Student: A phenylalanine juts from a helix beside an exposed strand of our target, a bacterial UspA domain-containing protein. What does this site want from a 64-residue minibinder?

Target: MERILVALDPGKTSIWTVVHGLNLARRIRARVHILVVSAPQGAGGAERRLREDLKEEIEALVEEARSEHISVDLYVAFGPYDEEVVKFIKDNKITLLVLGVPLPDTGSSSGKFFDFIEKIRRRVDCRIEIVNEKGVKITSKRSE

Starting binder: MQEIRFYLEGEVKDEEGNLYEIPIVVVKGDEVEFYAIDNLEEPAIVKRMPWEEFKDFLKKNFGI

Predicted starting complex, target first:
């Protein structure tokens, strides 16, 4: 049985990541774990608001998925994103990790995403799927 | 080493100039393969690049 982890960082990861994971579970009858990794308690009100807004959106999707008999649970962890994700994968024997391409951002954000991907590739054995935000287009032909 | 799959909406040209919609990009170690969706029965690789080049590609196209 596939055990899917959808991992989210509030304010950086699109809800479309959850939609992808739930749609996949509908096709292959997988168990879904949704993990929101937030900054440690005591982070500013903006971080709390982002976390709570994201949780509310996810809860609506979870209720819909459960009404369709999909096994899905929502978790919140507080700590470094990389470490919490790796820990969850190992503790729950995750077979497939689903991540979102980060929203467009400054270079420091992109560096962390690729550092995380390289770390994950070396520390866990599960398959990894990375989805873009809906509506983003790529063209391989560049004038540069 | 495990495969990483990117589900990217976009288009890519192969070296012959043919335009393809890309449903899946697959990373196998240090090699990245772009698979076309125009061949639904037998997905075909239309482009390859090293992982380091692909990171630059994502930065330019997605602002990552």
């Amino acid at each position: 049985m596939e055990r899917i982890l959808v991992a989210l960082d509030p304010g950086k990861t699109s809800i479309w990541t959850v939609v992808h994971g739930l749609n996949l579970a509908r096709r292959i009858r997988a168990r879904v774990h949704i993990l929101v990794v937030s900054a440690p308690q005591g982070a500013g009100g903006a971080e709390r608001r982002l976390r709570e807004d994201l949780k509310e959106e996810i809860e609506a999707l979870v209720e819909e998925a459960r009404s369709e008999h999909i096994s899905v649970d929502l978790y919140v962890a507080f700590g470094p994103y990389d470490e919490e994700v790796v820990k969850f994968i190992k503790d729950n024997k995750i077979t497939l990790l689903v991540l979102g391409v980060p929203l467009p951002d400054t270079g420091s954000s992109s560096g962390k995403f690729f550092d995380f991907i390289e770390k994950i590739r070396r520390r866990v054995d599960c398959r990894i799927e990375i989805v873009n935000e809906k509506g983003v287009k790529i063209t391989s032909k560049r004038s540069e | 080493m495990q495969e990483i799959r990117f589900y990217l909406e976009g288009e890519v040209k192969d070296e012959e100039g043919n335009l393809y919609e890309i449903p899946i990009v697959v990373v196998k170690g240090d090699e990245v393969e772009f698979y076309a969706i125009d061949n639904l029965e037998e997905p075909a690789i239309v482009k390859r690049m090293p992982w380091e080049e692909f990171k630059d590609f994502l930065k330019k196209n997605f602002g990552i």

Tutor: Every verdict on binding here comes from a predicted interface, with structures and outcomes computed, not measured. Initially, the binder's first strand pairs with target Ile128 to Asn132, and its helix covers that phenylalanine, Phe114. Each step mutates the best binder so far, the parent sequence. Residues numbered above 100 are always the target's.

Student: Step 1 is L8W, V12S, V27F and N61Q. Binder Leu8 rests on Ile138 and Val12 on Ser140, while Val27 grazes Arg121 and Asn61 grazes Lys137 and Thr139. What happens?

Tutor: The modelled interface deteriorates, and no reliable pose emerges. The bulky aromatics may fit poorly, but the mutations cannot be separated.

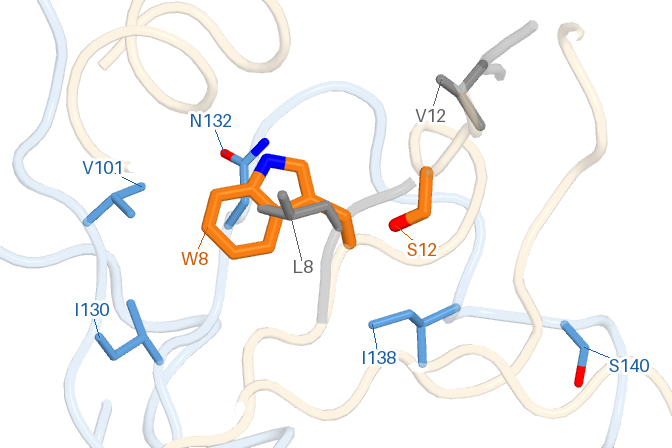
L8W and V12S near target Asn132, Ile138 and Ser140, with old side chains gray, new ones orange and target residues blue. These views use one predicted model apiece and draw its polar contacts as dashes; the text counts only contacts that most of the models share.

Student: Step 2 combines L8V, I22V, D30S and F54L. Of these, only Leu8 has a steady partner, Ile138.

Tutor: The set is predicted to stabilize the complex and becomes the parent sequence. The binder shifts: its Val8 meets Asn132, Leu54 reaches Phe114, and Glu9 forms a salt bridge with Lys134. Extra nonpolar cover for Phe114 may contribute.

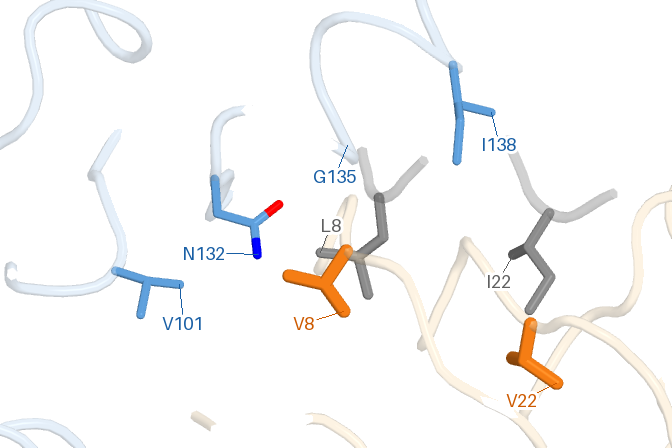
L8V and I22V, with target Val101, Asn132, Gly135 and Ile138.

Student: And step 3, with Q2K, R5L, E9Q and L58E? Binder Gln2 hydrogen-bonds to the backbone of Val124 and Cys126, Arg5 pairs with the target strand, Glu9 bridges to Lys134, and Leu58 touches Phe114.

Tutor: They are predicted to destabilize the complex greatly, leaving its geometry uncertain. Placing a charge against Phe114 is one plausible cost.

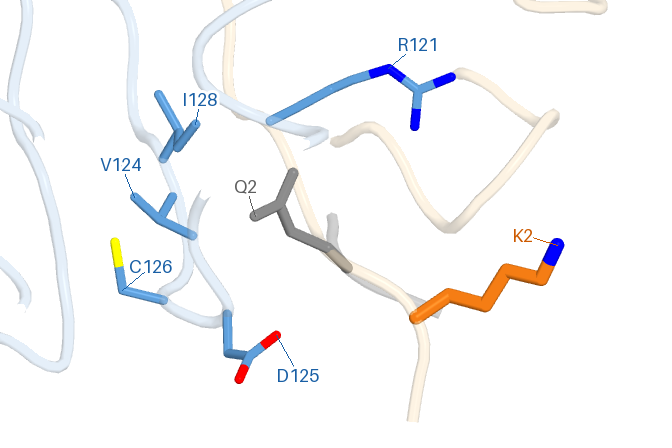
Q2K beside target Arg121, Val124 and Cys126.

Student: Step 4 makes E9Y and P23S. Both old residues touch Ile138, and Glu9 also has its salt bridge.

Tutor: The modelled interface deteriorates sharply. With no dependable pose, the contacts cannot tell us why.

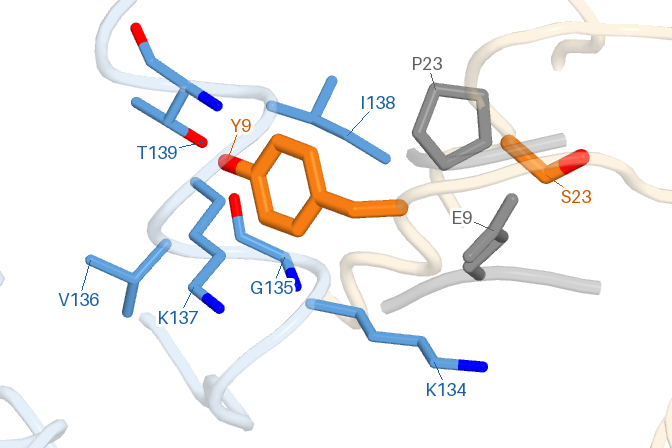
E9Y and P23S laid onto the parent's pose, near target Lys134 and Ile138.

Student: In step 5, V8Q and I24E replace a valine lying against Asn132 and an isoleucine with no steady target contact.

Tutor: A large destabilization is predicted, and the binder's placement is unclear. Glutamate at 24 might disturb the binder's own hydrophobic packing.

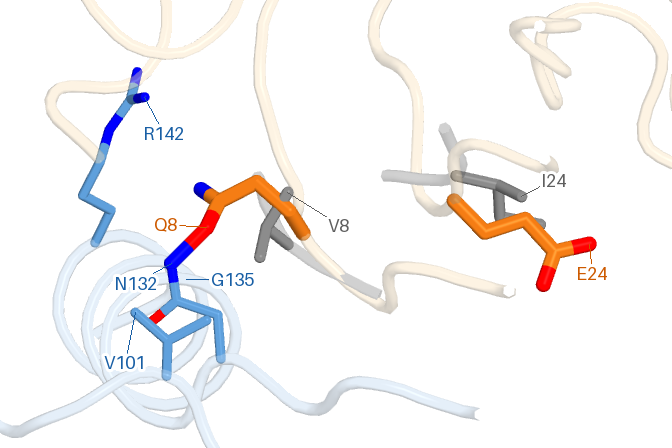
V8Q and I24E, with target Val101, Asn132 and Arg142.

Student: Step 6 restores three starting residues through V8L, V22I and S30D, and adds P23A. Binder Val8 touches Asn132 and Pro23 touches Ile138; the others lack steady partners.

Tutor: The modelled interface holds about level, so the parent sequence stays. Leu8 still meets Asn132, Ala23 only brushes Ile138, and Glu9 loses its salt bridge. Leu54 is the sole survivor from step 2, which suggests it carried that gain.

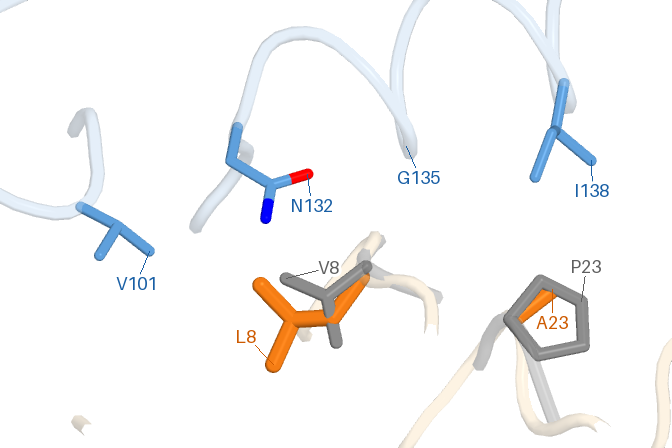
V8L and P23A near target Asn132 and Ile138.

Student: What about step 7, R5K and F6Y? Binder Arg5 makes backbone hydrogen bonds with Ile128 and Ile130, and Phe6 nestles against Ile117 and Ile130.

Tutor: The pair is predicted to destabilize the complex severely, with no trustworthy pose. A hydroxyl may be costly among those isoleucines, though R5K could share the blame.

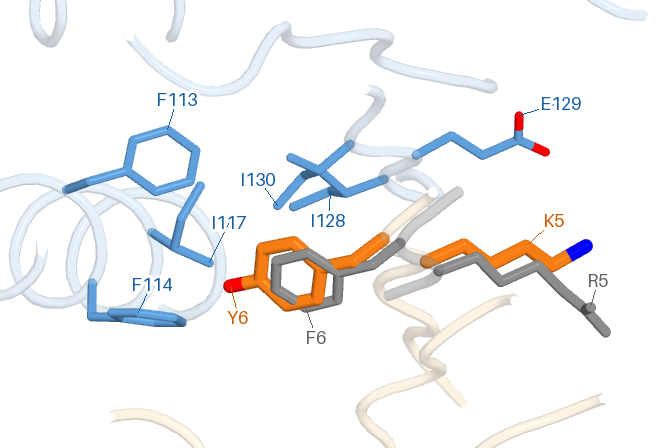
R5K and F6Y among target Ile117, Ile128 and Ile130.

Student: Step 8 pairs E11K with P23S. Binder Glu11 now has no steady target contact, and Pro23 leans on Ile138.

Tutor: The modelled interface improves greatly, giving a new parent sequence. Ser23 keeps the Ile138 contact, Lys11 has no steady partner, binder Trp51 gains Ile117, and Glu9's salt bridge goes. These changes hardly explain so large a gain. P23S also appeared in step 4, so its company matters.

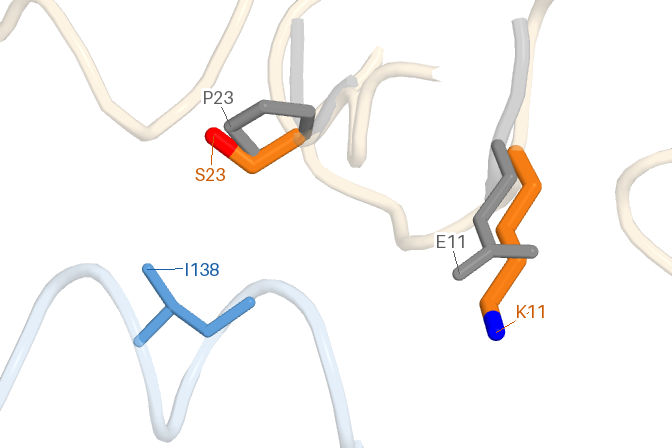
P23S and E11K, with target Ile138.

Student: Step 9 brings F6H and L40I. Binder Phe6 now sits against Phe114 and Ile130, and Leu40 against Arg142.

Tutor: Here the modelled interface deteriorates badly, and the pose is unresolved. Histidine may be too polar for that patch, as tyrosine may have been, but neither was tried alone.

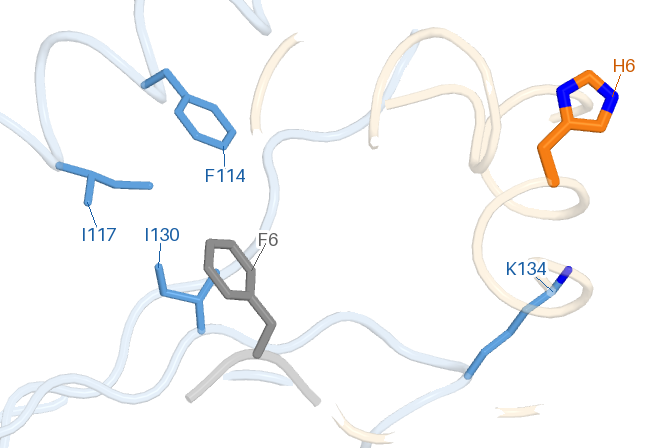
F6H laid onto the parent's pose, near target Phe114, Ile117 and Ile130.

Student: For step 10, V27S and L54F alter a valine skimming Arg121 and the leucine on Phe114.

Tutor: Strong destabilization is predicted, without a settled pose. That fits a preference for leucine at 54, although serine could also weaken the binder's third strand.

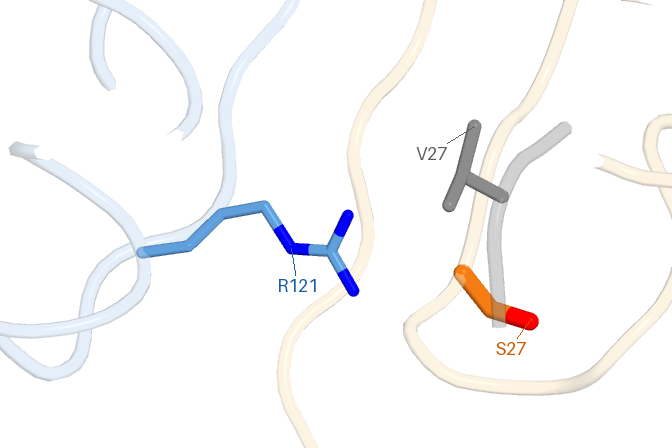
V27S beside target Arg121.

Student: Step 11 has Y7D, E9P, K55E and I64L. Binder Tyr7 lies across target His20, Glu129, Val131 and Gly135. Glu9 touches Lys134 and Ile138, Lys55 touches Phe114, and Ile64 touches Val101.

Tutor: Together they are predicted to destabilize the complex greatly, and the new contacts are uncertain. Aspartate would trade a broad ring for a negative charge near Glu129, one of several possible causes.

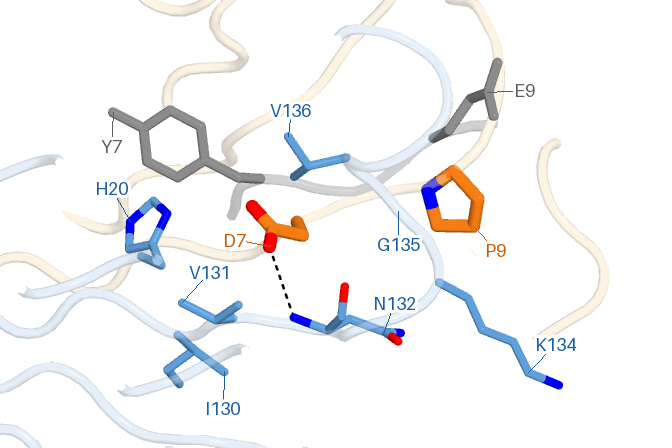
Y7D and E9P near target His20, Val131 and Lys134.

Student: Step 12 is I4L and Y7N. Binder Ile4 fits against Arg121, Ile128 and Ile130, and Tyr7 sits as before.

Tutor: The modelled interface deteriorates steeply, with no convincing placement. Both replacements favor strands less than the originals, which might undermine the pairing.

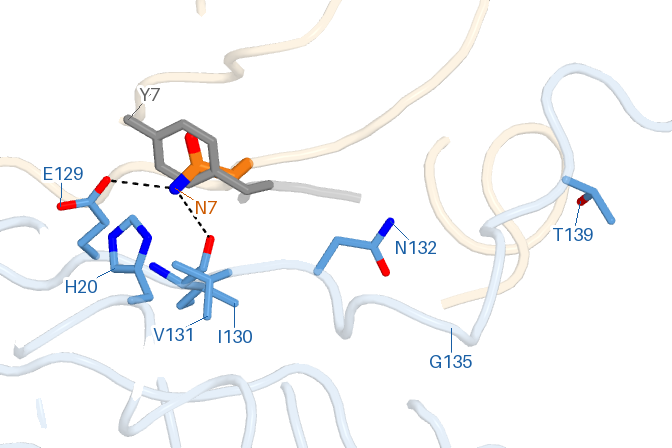
Y7N with target His20, Glu129 and Val131.

Student: How does step 13 fare, with E9L and S30D? Binder Glu9 contacts Lys134 and Ile138, while Ser30 has no steady partner.

Tutor: It is predicted to stabilize the complex, and both mutations enter the parent sequence. Leu9 lies against Lys134, Asp30 remains unengaged, and binder Ser23 eases off Ile138. Leucine may suit the lysine's hydrocarbon stem, though its effect is not isolated.

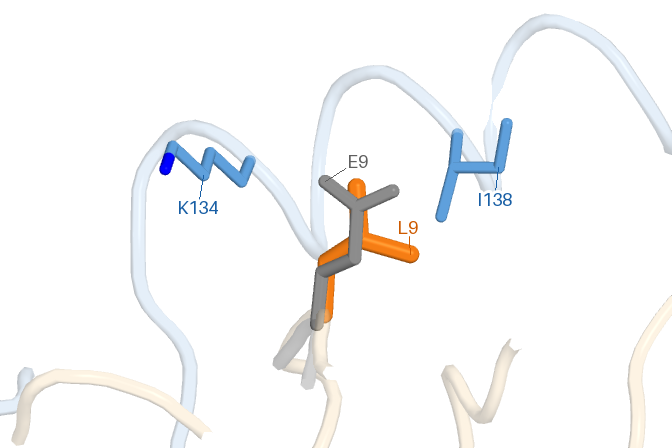
E9L beside target Lys134 and Ile138.

Student: Step 14 uses Y7K and L9V, changing the ring over target His20, Glu129 and Val131, and the leucine on Lys134.

Tutor: The modelled interface deteriorates greatly. Lys7 keeps the backbone pairing and even forms a salt bridge with Glu129, but it approaches the target's positive Arg27, while Val9 loses Lys134. Repulsion and lost packing may outweigh the bridge.

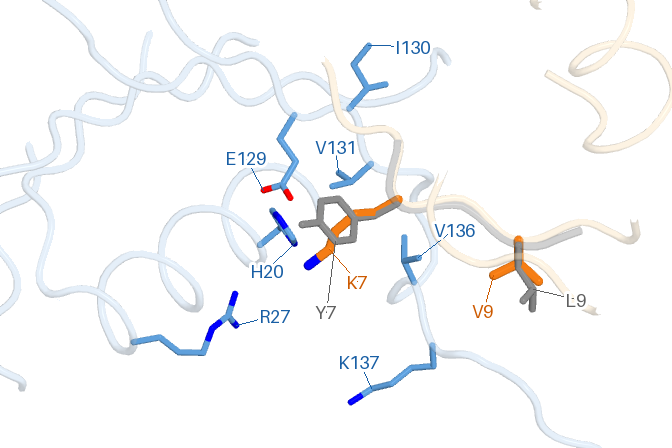
Y7K and L9V, with target His20, Arg27 and Glu129.

Student: Step 15 introduces E3V, S23D, L54H and L58F. Binder Glu3 pairs with Ile128 through its backbone, Ser23 grazes Ile138, and both leucines touch Phe114.

Tutor: This combination is predicted to destabilize the complex. Asp23 gains a salt bridge with Arg142 and Phe58 stays on Phe114, but His54 leaves it and Val3 loses the backbone bond. Those losses may dominate.

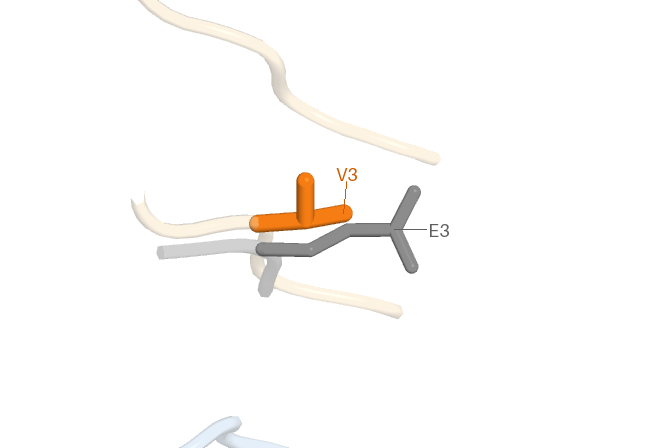
E3V, with no target residue near enough to draw.

Student: Step 16 tries L9Y and E33Y. Binder Leu9 touches Lys134, and Glu33 has no steady target contact.

Tutor: Predicted stability is essentially unchanged, and the parent sequence stands. Tyr9 reaches both Lys134 and Ile138, but the added contact brings no evident benefit.

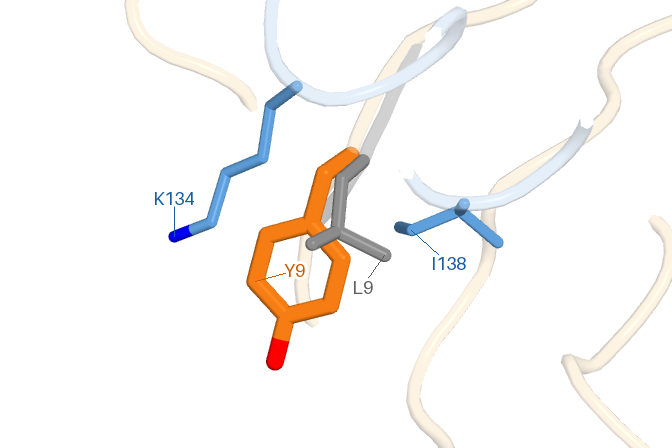
L9Y near target Lys134 and Ile138.

Student: Step 17 repeats L9Y, at the Lys134 contact, with F34L. Binder Phe34 has no steady partner on the target.

Tutor: A large deterioration of the modelled interface follows. Tyr9 makes the same contacts as before, but binder Ile4 loses Ile130 and Trp51 loses its hydrogen bond to Glu118. Comparison with step 16 implicates F34L, perhaps because Phe34 supports the binder's fold.

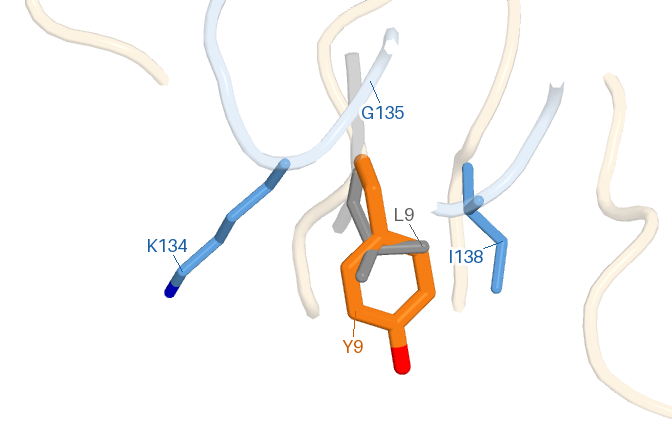
L9Y with target Lys134, Gly135 and Ile138.

Student: Step 18 couples L9Y with E16D, at a loop position lacking steady target contact.

Tutor: The modelled interface is about as good as before, so nothing is carried forward. Tyr9 again touches Lys134 and Ile138, and seems interchangeable with leucine in this background.

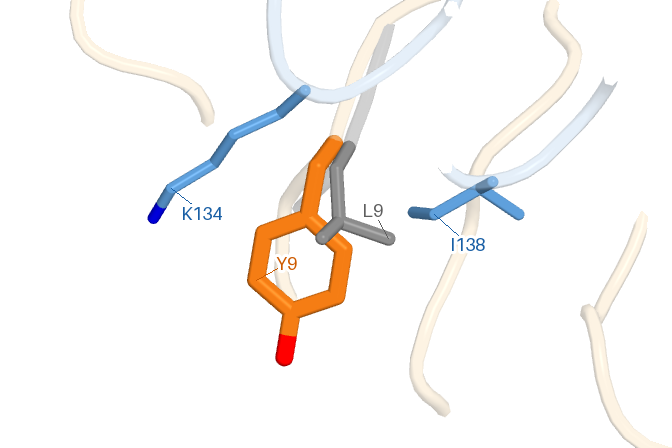
L9Y alongside target Lys134 and Ile138.

Student: Step 19 combines V8P, L9D, E16D and I64L. Binder Val8 touches Asn132, Leu9 touches Lys134, Ile64 touches Val101, and Glu16 is unengaged.

Tutor: These are predicted to destabilize the complex. Pro8 makes a backbone hydrogen bond and Asp9 a salt bridge with Lys134, while Leu64 meets Gly111 and Phe113. However, binder Tyr7 loses target His20 and Glu129, possibly because proline distorts the end of the strand.

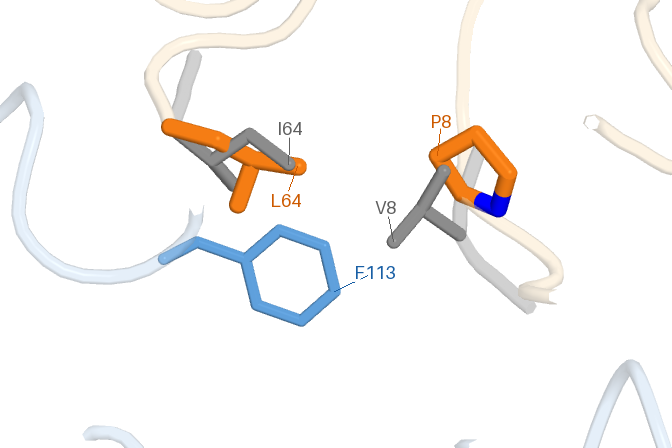
I64L and V8P, with the old binder laid onto the new pose and target Phe113 drawn.

Student: Which design comes out best overall?

Tutor: The one from step 13, whose modelled interface is confident and greatly improved over the start. It carries L8V, E9L, E11K, I22V, P23S and F54L, with Asp30 restored.

Final binder: MQEIRFYVLGKVKDEEGNLYEVSIVVVKGDEVEFYAIDNLEEPAIVKRMPWEELKDFLKKNFGI

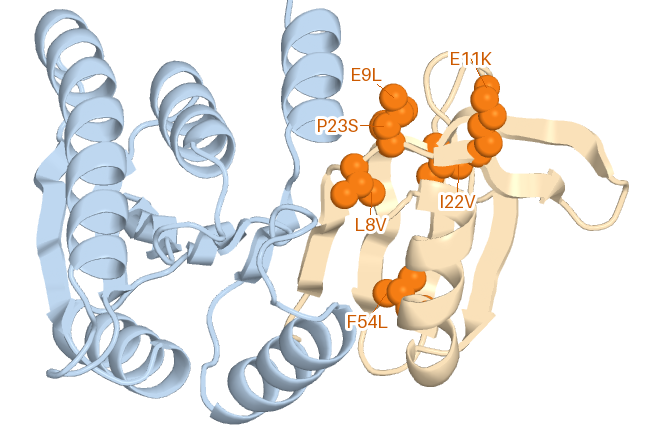
The final complex, with the target pale blue, the binder pale orange and side chains that differ from the start as orange spheres.

Student: So what does this target want?

Tutor: The predictions favor a binder strand whose positions 3, 5 and 7 pair with the backbone of Ile128, Ile130 and Asn132. Along it, Gln2 supplies hydrogen bonds, nonpolar Ile4 and Phe6 cover Ile130, and aromatic Tyr7 spans target His20, Glu129 and Val131. They also favor a helix that surrounds Phe114 with Trp51, Leu54, Lys55 and Leu58. Binder position 8 accepts valine or leucine, and position 9 leucine or, in the final background, tyrosine. Lys11 and Ser23 are favored together, for unclear reasons.

Because mutations came in groups, the warnings are inferences. The predictions disfavor more polar residues at binder positions 6, 54 and 58, losing the ring at 7, and disturbing hydrophobic residues off the interface, such as Ile24 and Phe34. New salt bridges do not appear to compensate for lost packing or strand pairing.